# Side-chain replacements in a minibinder against a flavin reductase family protein

The starting design was a 71-residue minibinder directed at a flavin reductase family protein from Actinomycetes. All structures and binding effects described here were computed, and none was measured.

Target sequence: MTLSTTTNTGTEGISSERYREVMRHYPSGVAAVASLDPETGAPCGLIVGTLASLSLDPALITFSIDRASATWPKISRSGKFTVSLLAEGQQHVARALSGRREDKFAGLEWSLSPQRTPQIDGATGWIHATINREVDGGDHVLVIADVVGMSASGGGRPMIFHGGRLGGVAEPDPGLSDLLRP

Starting design: QTPYESLVDYLDSGDFFDFFQEGDGKALRDFLSNFAKKNGAKDTPIQLAFKAAKDIQNDLLKNMLLDIVFE

Modelled complex:
Amino acid sequence: MTLSTTTNTGTEGISSERYREVMRHYPSGVAAVASLDPETGAPCGLIVGTLASLSLDPALITFSIDRASATWPKISRSGKFTVSLLAEGQQHVARALSGRREDKFAGLEWSLSPQRTPQIDGATGWIHATINREVDGGDHVLVIADVVGMSASGGGRPMIFHGGRLGGVAEPDPGLSDLLRP
Amino acid sequence: QTPYESLVDYLDSGDFFDFFQEGDGKALRDFLSNFAKKNGAKDTPIQLAFKAAKDIQNDLLKNMLLDIVFE
Repeated sequence: MTLSTTTNTGTEGISSERYREVMRHYPSGVAAVASLDPETGAPCGLIVGTLASLSLDPALITFSIDRASATWPKISRSGKFTVSLLAEGQQHVARALSGRREDKFAGLEWSLSPQRTPQIDGATGWIHATINREVDGGDHVLVIADVVGMSASGGGRPMIFHGGRLGGVAEPDPGLSDLLRP
Repeated sequence: QTPYESLVDYLDSGDFFDFFQEGDGKALRDFLSNFAKKNGAKDTPIQLAFKAAKDIQNDLLKNMLLDIVFE
């Protein structure tokens, strides 16, 4: 007798509940992806937890976007964006760029990159990119982007998303240095 | 606007973000259970969370909802 549950899409499939029950244990970074809306000139942006390095040569990154996103079509039409690697303590940025508010940038500190894409002040790093392609990923689109510029802020600790919570990284265990002493 | 649409608007908002960075999963489940009772829905809190998540546009808020409901 199997104890698995089936979904409405068929027998023996992975339910969304099971999928999320497992995936919530995998931590991610948090990044803001932003551009200027080509129709209005106003800044637009969204939050991703799926940013990953892809390739050193050519320099490529990836992230995924829910097909229901109202913001991604604006960024996609622009064809360019800046990724801001959010720092621990930037929860107000994640709050502002999540959800359906129409003026998401009103309370944020940001500036324009050389390619005229919004970058969030105080992030640990910035990646300026153009869209290479969008690939089908079920209910999401996988975005592959060409990196055209990038920099690190020289400090700061990353924001971490884990188990539905925003936080930071624990300090390294000082006890390891004691163990390595002669 | 239906009661369900109002629920989605709340969950897709800054009020939800604030509530659950300081709250807990029991508070979320109680909120969803009360919504279901008030509106005659037979969904469990977890089922209702996954139903609502389909209408949340940003993955951070969606995953907050879905991850915290298991706490």

The binder's fifth helix formed much of the interface. Its Leu60, Asn63 and Met64 gathered around target Phe161, while its Lys62 and Asp67 made salt bridges with target Asp66 and Arg20, respectively. On the second helix, binder Phe17 lay against target Ala94, Arg95 and Leu166, and on the fourth, binder Ile46 and Phe50 met the target helix carrying Glu17. Binder Asp9, Asp12, Asp18 and Glu71 paired with further target arginines.

Each design below made one replacement in the baseline, meaning the best design up to that point.

## 1. Phe20→Asp

With Phe20→Asp in its second helix, the binder was predicted to bind more weakly than the starting design. Position 20 hydrogen-bonded to target Arg165 through its backbone, and that bond survived the exchange of a ring for a carboxylate.

Elsewhere, binder Asp12 gained a backbone hydrogen bond with target Arg100, and binder Asp15 a salt bridge with target Arg101. Packing was lost between binder Asp18 and target Arg95, and between binder Phe70 and target Arg24. These losses may have outweighed the new polar contacts.

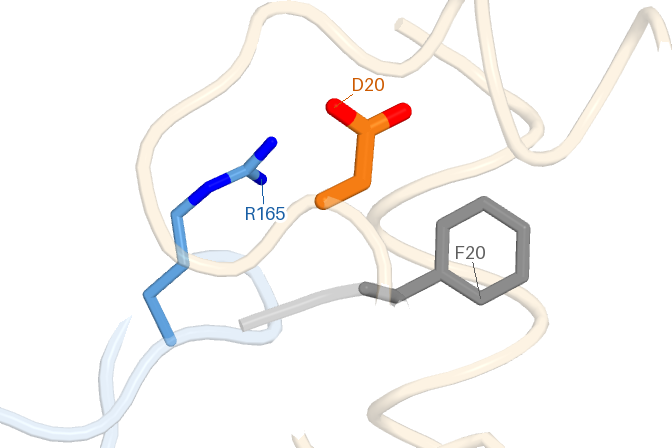
Phe20→Asp beside target Arg165, with the old side chain in gray, the new one in orange and the target in blue. In every panel, a dashed line is a polar contact in that particular model; only those that persist from model to model count as bonds in the text.

## 2. Glu71→Ala

Glu71→Ala, at the binder's last residue, came out behind in the prediction. The glutamate had formed a salt bridge with target Arg165, whereas alanine only grazed target Arg24. Losing the charge pair was the likely cost, suggesting that even a terminal residue could contribute on this arginine-rich surface. Glu71 was kept.

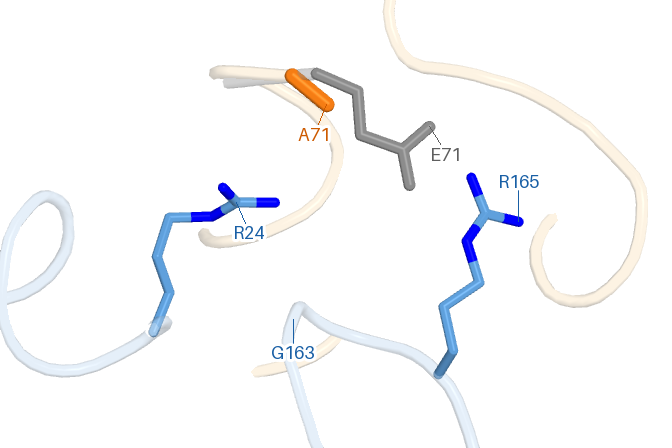
Glu71→Ala with target Arg24, Gly163 and Arg165.

## 3. Lys62→Arg

The fifth-helix replacement Lys62→Arg left predicted binding about the same. Arginine formed a salt bridge with target Asp66, just as lysine had. Both carry a positive charge at the end of a long, flexible chain, and the larger guanidinium group apparently added nothing useful. The baseline retained lysine.

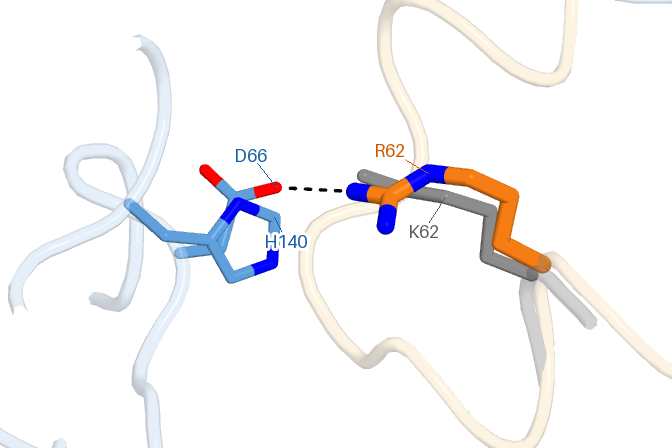
Lys62→Arg near target Asp66 and His140.

## 4. Met64→Leu

Met64→Leu, also in the fifth helix, was expected to reduce affinity. Methionine had rested against target Phe161 and Leu166, but leucine made only glancing contact with target Phe161 and Gly164. Although both side chains are hydrophobic, leucine is shorter and branched, and it probably could not reach as far into this patch. Methionine stayed.

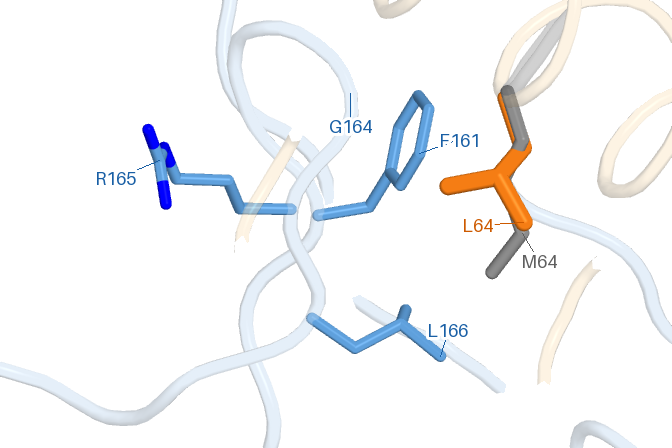
Met64→Leu with target Phe161, Gly164, Arg165 and Leu166.

## 5. Ile68→Leu

One helical turn farther along, Ile68→Leu finished level with the baseline in silico. Isoleucine had packed against target Gly164 and Arg165, while leucine merely brushed the stretch from Gly163 to Arg165. Binder Asp67 also lost its hydrogen bond to the backbone of target Gly164. The contacts did not explain why this looser fit carried no clear penalty, and the replacement was not adopted.

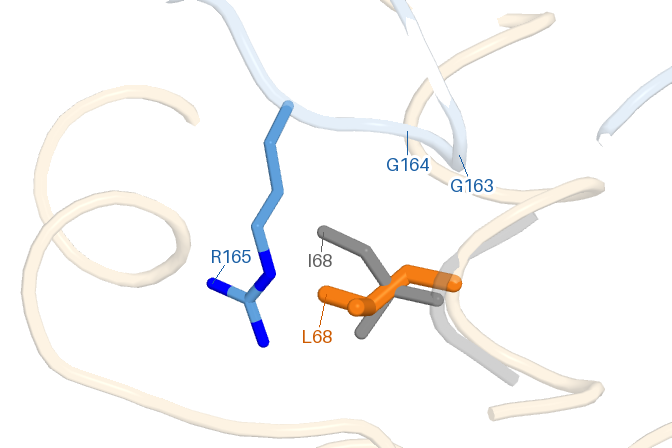
Ile68→Leu alongside target Gly163, Gly164 and Arg165.

## 6. Asn58→Ser

The design with Asn58→Ser, in the loop leading into the fifth helix, was predicted to bind more tightly. Asparagine had hydrogen-bonded to target Ser98 and to the backbone of target Ile47. Serine gave up both bonds but still lay against Ser98.

Three contacts appeared nearby: the backbone of binder Asp55 bonded to target Arg100, binder Asp59 packed against target Asp66, and binder Leu60 reached target Ala94. The smaller side chain may have let this segment settle more favorably, repaying the lost bonds. This design became the baseline.

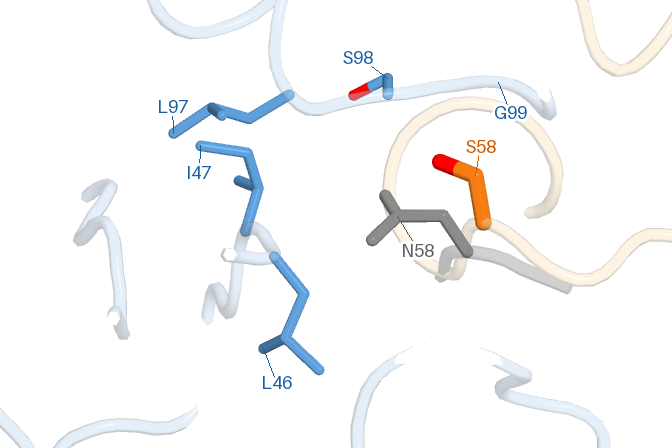
Asn58→Ser among target Leu46, Ile47, Leu97, Ser98 and Gly99.

## 7. Gln57→Asp

Made next to the new Ser58, Gln57→Asp had no clear effect on predicted affinity. Glutamine had only skimmed target Ala68, Ser69, Ala70 and Arg100, and aspartate stayed in similarly light contact with all but Ser69. The added charge formed no salt bridge with Arg100, and binder Asp59 lost its packing against target Asp66. One peripheral polar residue seemed to serve about as well as the other, and Gln57 remained.

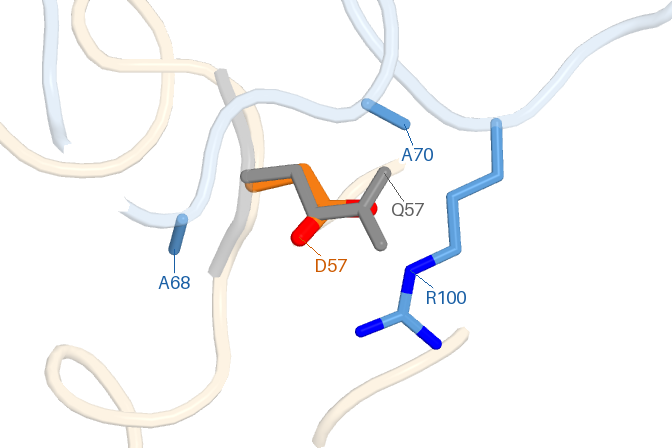
Gln57→Asp near target Ala68, Ala70 and Arg100.

## 8. Asp67→Asn

Asp67→Asn in the fifth helix fell far behind the baseline in the prediction. Asparagine, nearly the same shape as aspartate, preserved the backbone hydrogen bond to target Arg24 and the packing against target Arg24, Gly163 and Gly164. It lost the salt bridge with target Arg20 and the hydrogen bond to the Gly164 backbone.

Binder Gln21 also lost its bonds to the backbone of target Gly164 and Leu166, and binder Asn63 switched from packing against target Arg20 to hydrogen-bonding with it. The carboxylate thus appeared to anchor a polar network involving two binder helices, and it was retained.

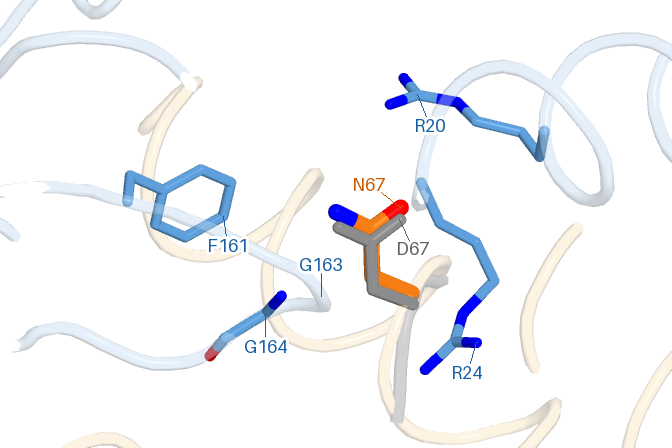
Asp67→Asn with target Arg20, Arg24, Phe161, Gly163 and Gly164.

## 9. Asp43→Glu

Predicted binding was essentially unchanged by Asp43→Glu, in a binder loop. Neither residue made a lasting contact with the target, although binder Gln57 picked up packing against target Arg100. Adding one methylene group while keeping the charge, away from the interface, would be expected to matter little. The replacement was not carried forward.

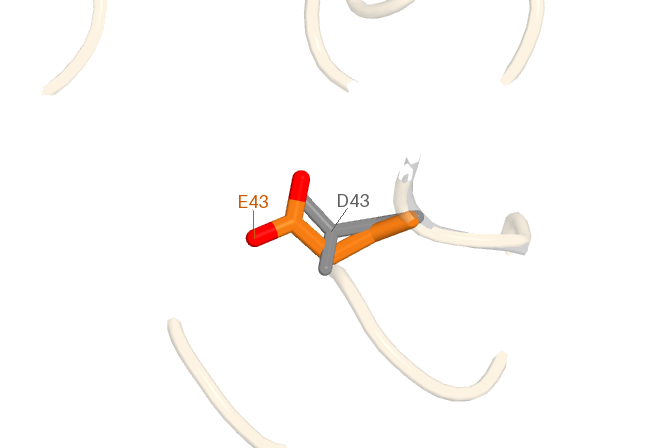
Asp43→Glu, with no target residue close enough to be drawn.

## 10. Leu66→Asp

The design carrying Leu66→Asp in the fifth helix was expected to be a much weaker binder. Binder Leu66 had lain against target Arg20. The variant could not be placed reliably on the target, so its contacts were unknown.

An acid beside an arginine can look attractive, but Arg20 already had a partner in binder Asp67. Aspartate removed nonpolar surface, put two negative charges side by side and is a poorer helix former than leucine. Any of these could have contributed, and leucine stayed.

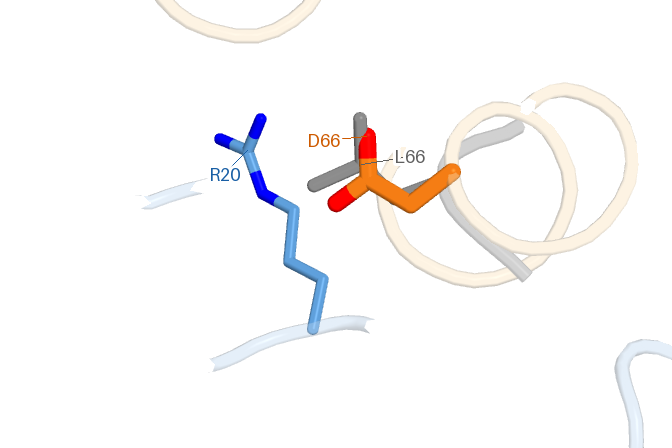
Binder Leu66→Asp beside target Arg20.

## 11. Leu60→Tyr

Leu60→Tyr, near the start of the fifth helix, underperformed by a wide margin in silico. Leucine had fitted against target Ile47, Ala94 and Phe161. Tyrosine kept Ile47 and Phe161, left Ala94, and extended to target Val30 and Leu166.

Binder Ser58 traded its packing against target Ser98 for a hydrogen bond to the backbone of target Gly99. Binder Asp55 lost its bond to target Arg100, and binder Asn63 came away from target Phe161. The larger ring may have displaced its neighbors while bringing a hydroxyl into a hydrophobic site. Leu60 was kept.

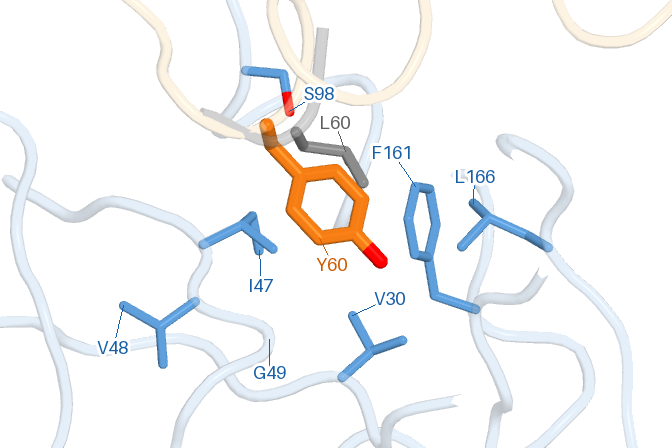
Leu60→Tyr among target residues including Val30, Ile47, Ser98, Phe161 and Leu166.

## 12. Met64→Leu

Met64→Leu, now made in the baseline containing Ser58, was again predicted to bind more weakly. Here methionine packed against target Phe161, and leucine came only into marginal contact with target Phe161 and Gly164. Binder Asp59 also stopped packing against target Asp66. The same result in two backgrounds strengthened the inference that methionine's reach toward Phe161 mattered, and the baseline stood.

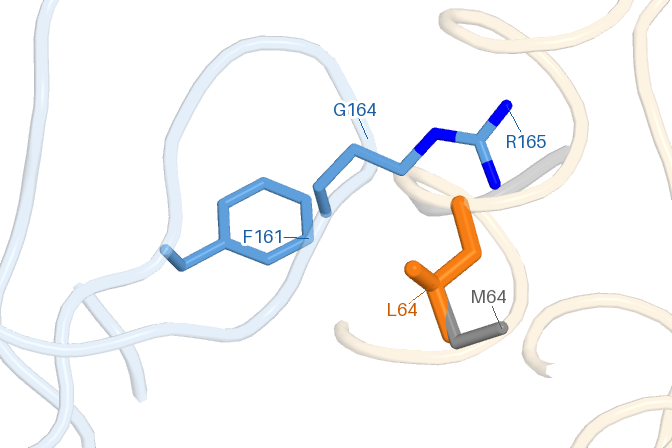
Met64→Leu with target Phe161, Gly164 and Arg165.

## 13. Lys62→His

Lys62→His was expected to reduce affinity sharply. Lysine had supplied the salt bridge to target Asp66, and with histidine no dependable model of the complex emerged. Histidine is shorter and mostly uncharged at neutral pH. Since arginine had been tolerated in design 3, the position seemed to need a positive charge on a long side chain. Lysine remained in place.

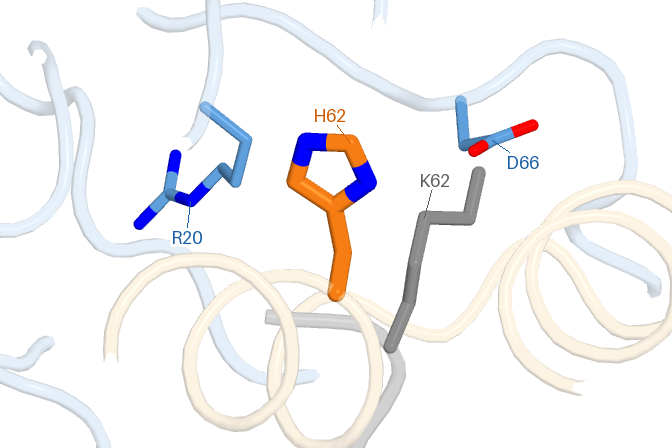
Lys62→His laid onto the baseline's pose, with target Arg20 and Asp66.

## 14. Phe70→Gly

At the end of the fifth helix, Phe70→Gly came out roughly even with the baseline in the prediction. The ring had covered target Glu17, Arg20, Glu21 and Arg24, whereas glycine held no persistent contact. The backbone hydrogen bond from binder Phe20 to target Arg165 disappeared too.

The contacts did not account for this tolerance, a reminder that a residue can touch a broad surface without being essential. With no predicted gain, the baseline kept Phe70.

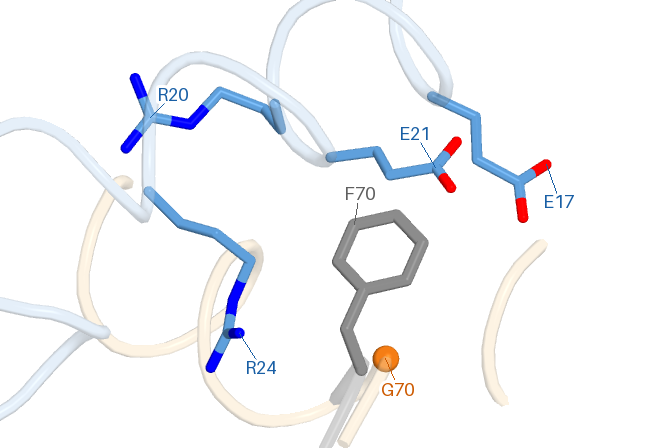
Phe70→Gly facing target Glu17, Arg20, Glu21 and Arg24.

## 15. Phe20→Ala

Phe20→Ala in the second helix outperformed the baseline in silico. Alanine maintained the backbone hydrogen bond to target Arg165, and the only contact lost was between binder Leu60 and target Ala94, so the contacts offered no clear reason for the gain.

The ring had made no steady contact of its own with the target, yet aspartate had fared worse than phenylalanine in design 1. Alanine's strong preference for helices, which aspartate lacks, could fit both results. The new baseline carried Ala20 together with Ser58.

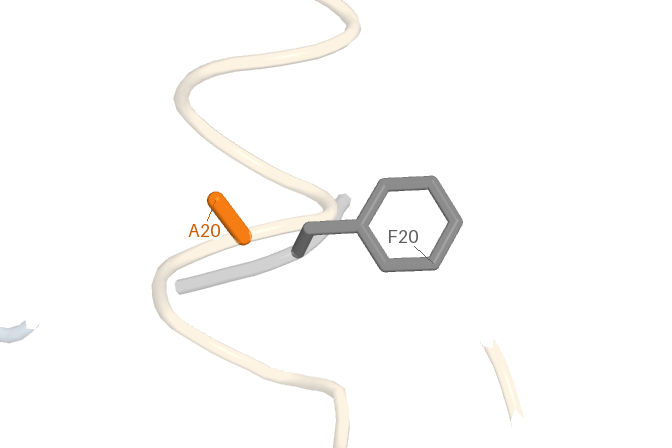
Phe20→Ala, with no target residue near enough to be drawn.

## 16. Gln57→Leu

With Gln57→Leu in the loop before the fifth helix, the design was predicted to bind far more weakly. In this baseline, glutamine rested against target Ala68. The leucine variant had no trustworthy bound arrangement, leaving the cause uncertain. Because aspartate had been tolerated in design 7, the loop may have needed a polar residue here to hold its shape. Glutamine was retained.

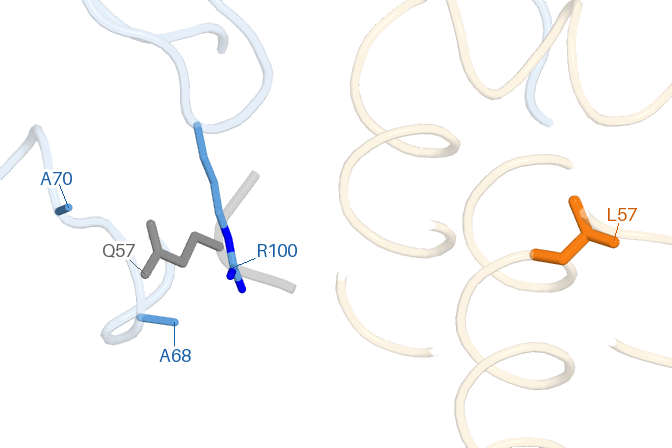
Gln57→Leu laid onto the baseline's pose, with target Ala68, Ala70 and Arg100.

## 17. Ile68→Met

Ile68→Met in the fifth helix neither clearly raised nor lowered predicted affinity. Methionine kept the packing against target Gly164 but not against target Arg165, and binder Ala20 lost its backbone bond to that arginine. Together with design 5, this suggested that position 68 accepted several hydrophobic side chains of similar size. Isoleucine stayed.

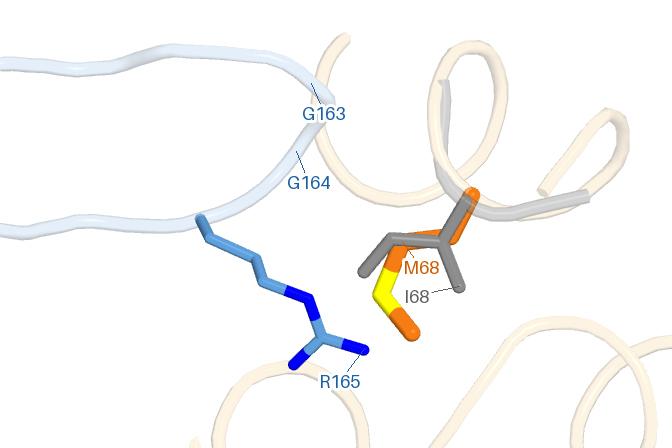
Ile68→Met alongside target Gly163, Gly164 and Arg165.

## The final design

The best of the series was design 15, which combined Asn58→Ser and Phe20→Ala. It was predicted to bind much more tightly than the starting design, and its interface was modelled with confidence.

Final sequence: QTPYESLVDYLDSGDFFDFAQEGDGKALRDFLSNFAKKNGAKDTPIQLAFKAAKDIQSDLLKNMLLDIVFE

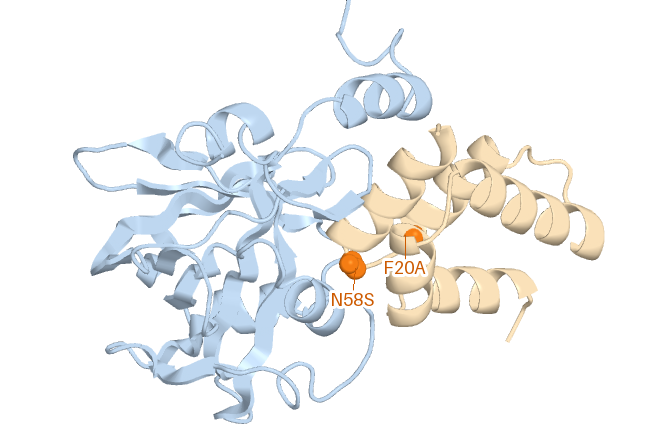
The whole final complex, with the target in pale blue, the binder in pale orange and the side chains from Phe20→Ala and Asn58→Ser as orange spheres.

## What this target wants from a binder

The predictions favored a fifth helix that combined well-placed charges with closely fitted hydrophobic residues. Binder position 67 called for an acid facing target Arg20, and position 62 for lysine or arginine facing target Asp66. Just beyond the helix, binder Glu71 was preferred to alanine beside target Arg165. The favored packing came from binder Leu60 against target Ile47 and Phe161, binder Met64 reaching the same Phe161, and binder Leu66 along target Arg20.

Small residues came out ahead at two binder positions, serine at 58 and alanine at 20, and position 57 did best when polar. Binder positions 43, 68 and 70 tolerated the replacements tried. Other contacts, including those of binder Phe17, Gln21 and Phe50, were present in the final model, but these residues were never replaced, so their importance remained untested.

The computed results argued most strongly against neutralizing binder Asp67, or placing histidine at 62, tyrosine at 60, aspartate at 66 or leucine at 57. Leucine at 64, aspartate at 20 and alanine at 71 carried smaller but clear predicted costs. Although the target presented many arginines, none of the added negative charges improved predicted binding, and the predictions instead favored preserving the existing charge pairs.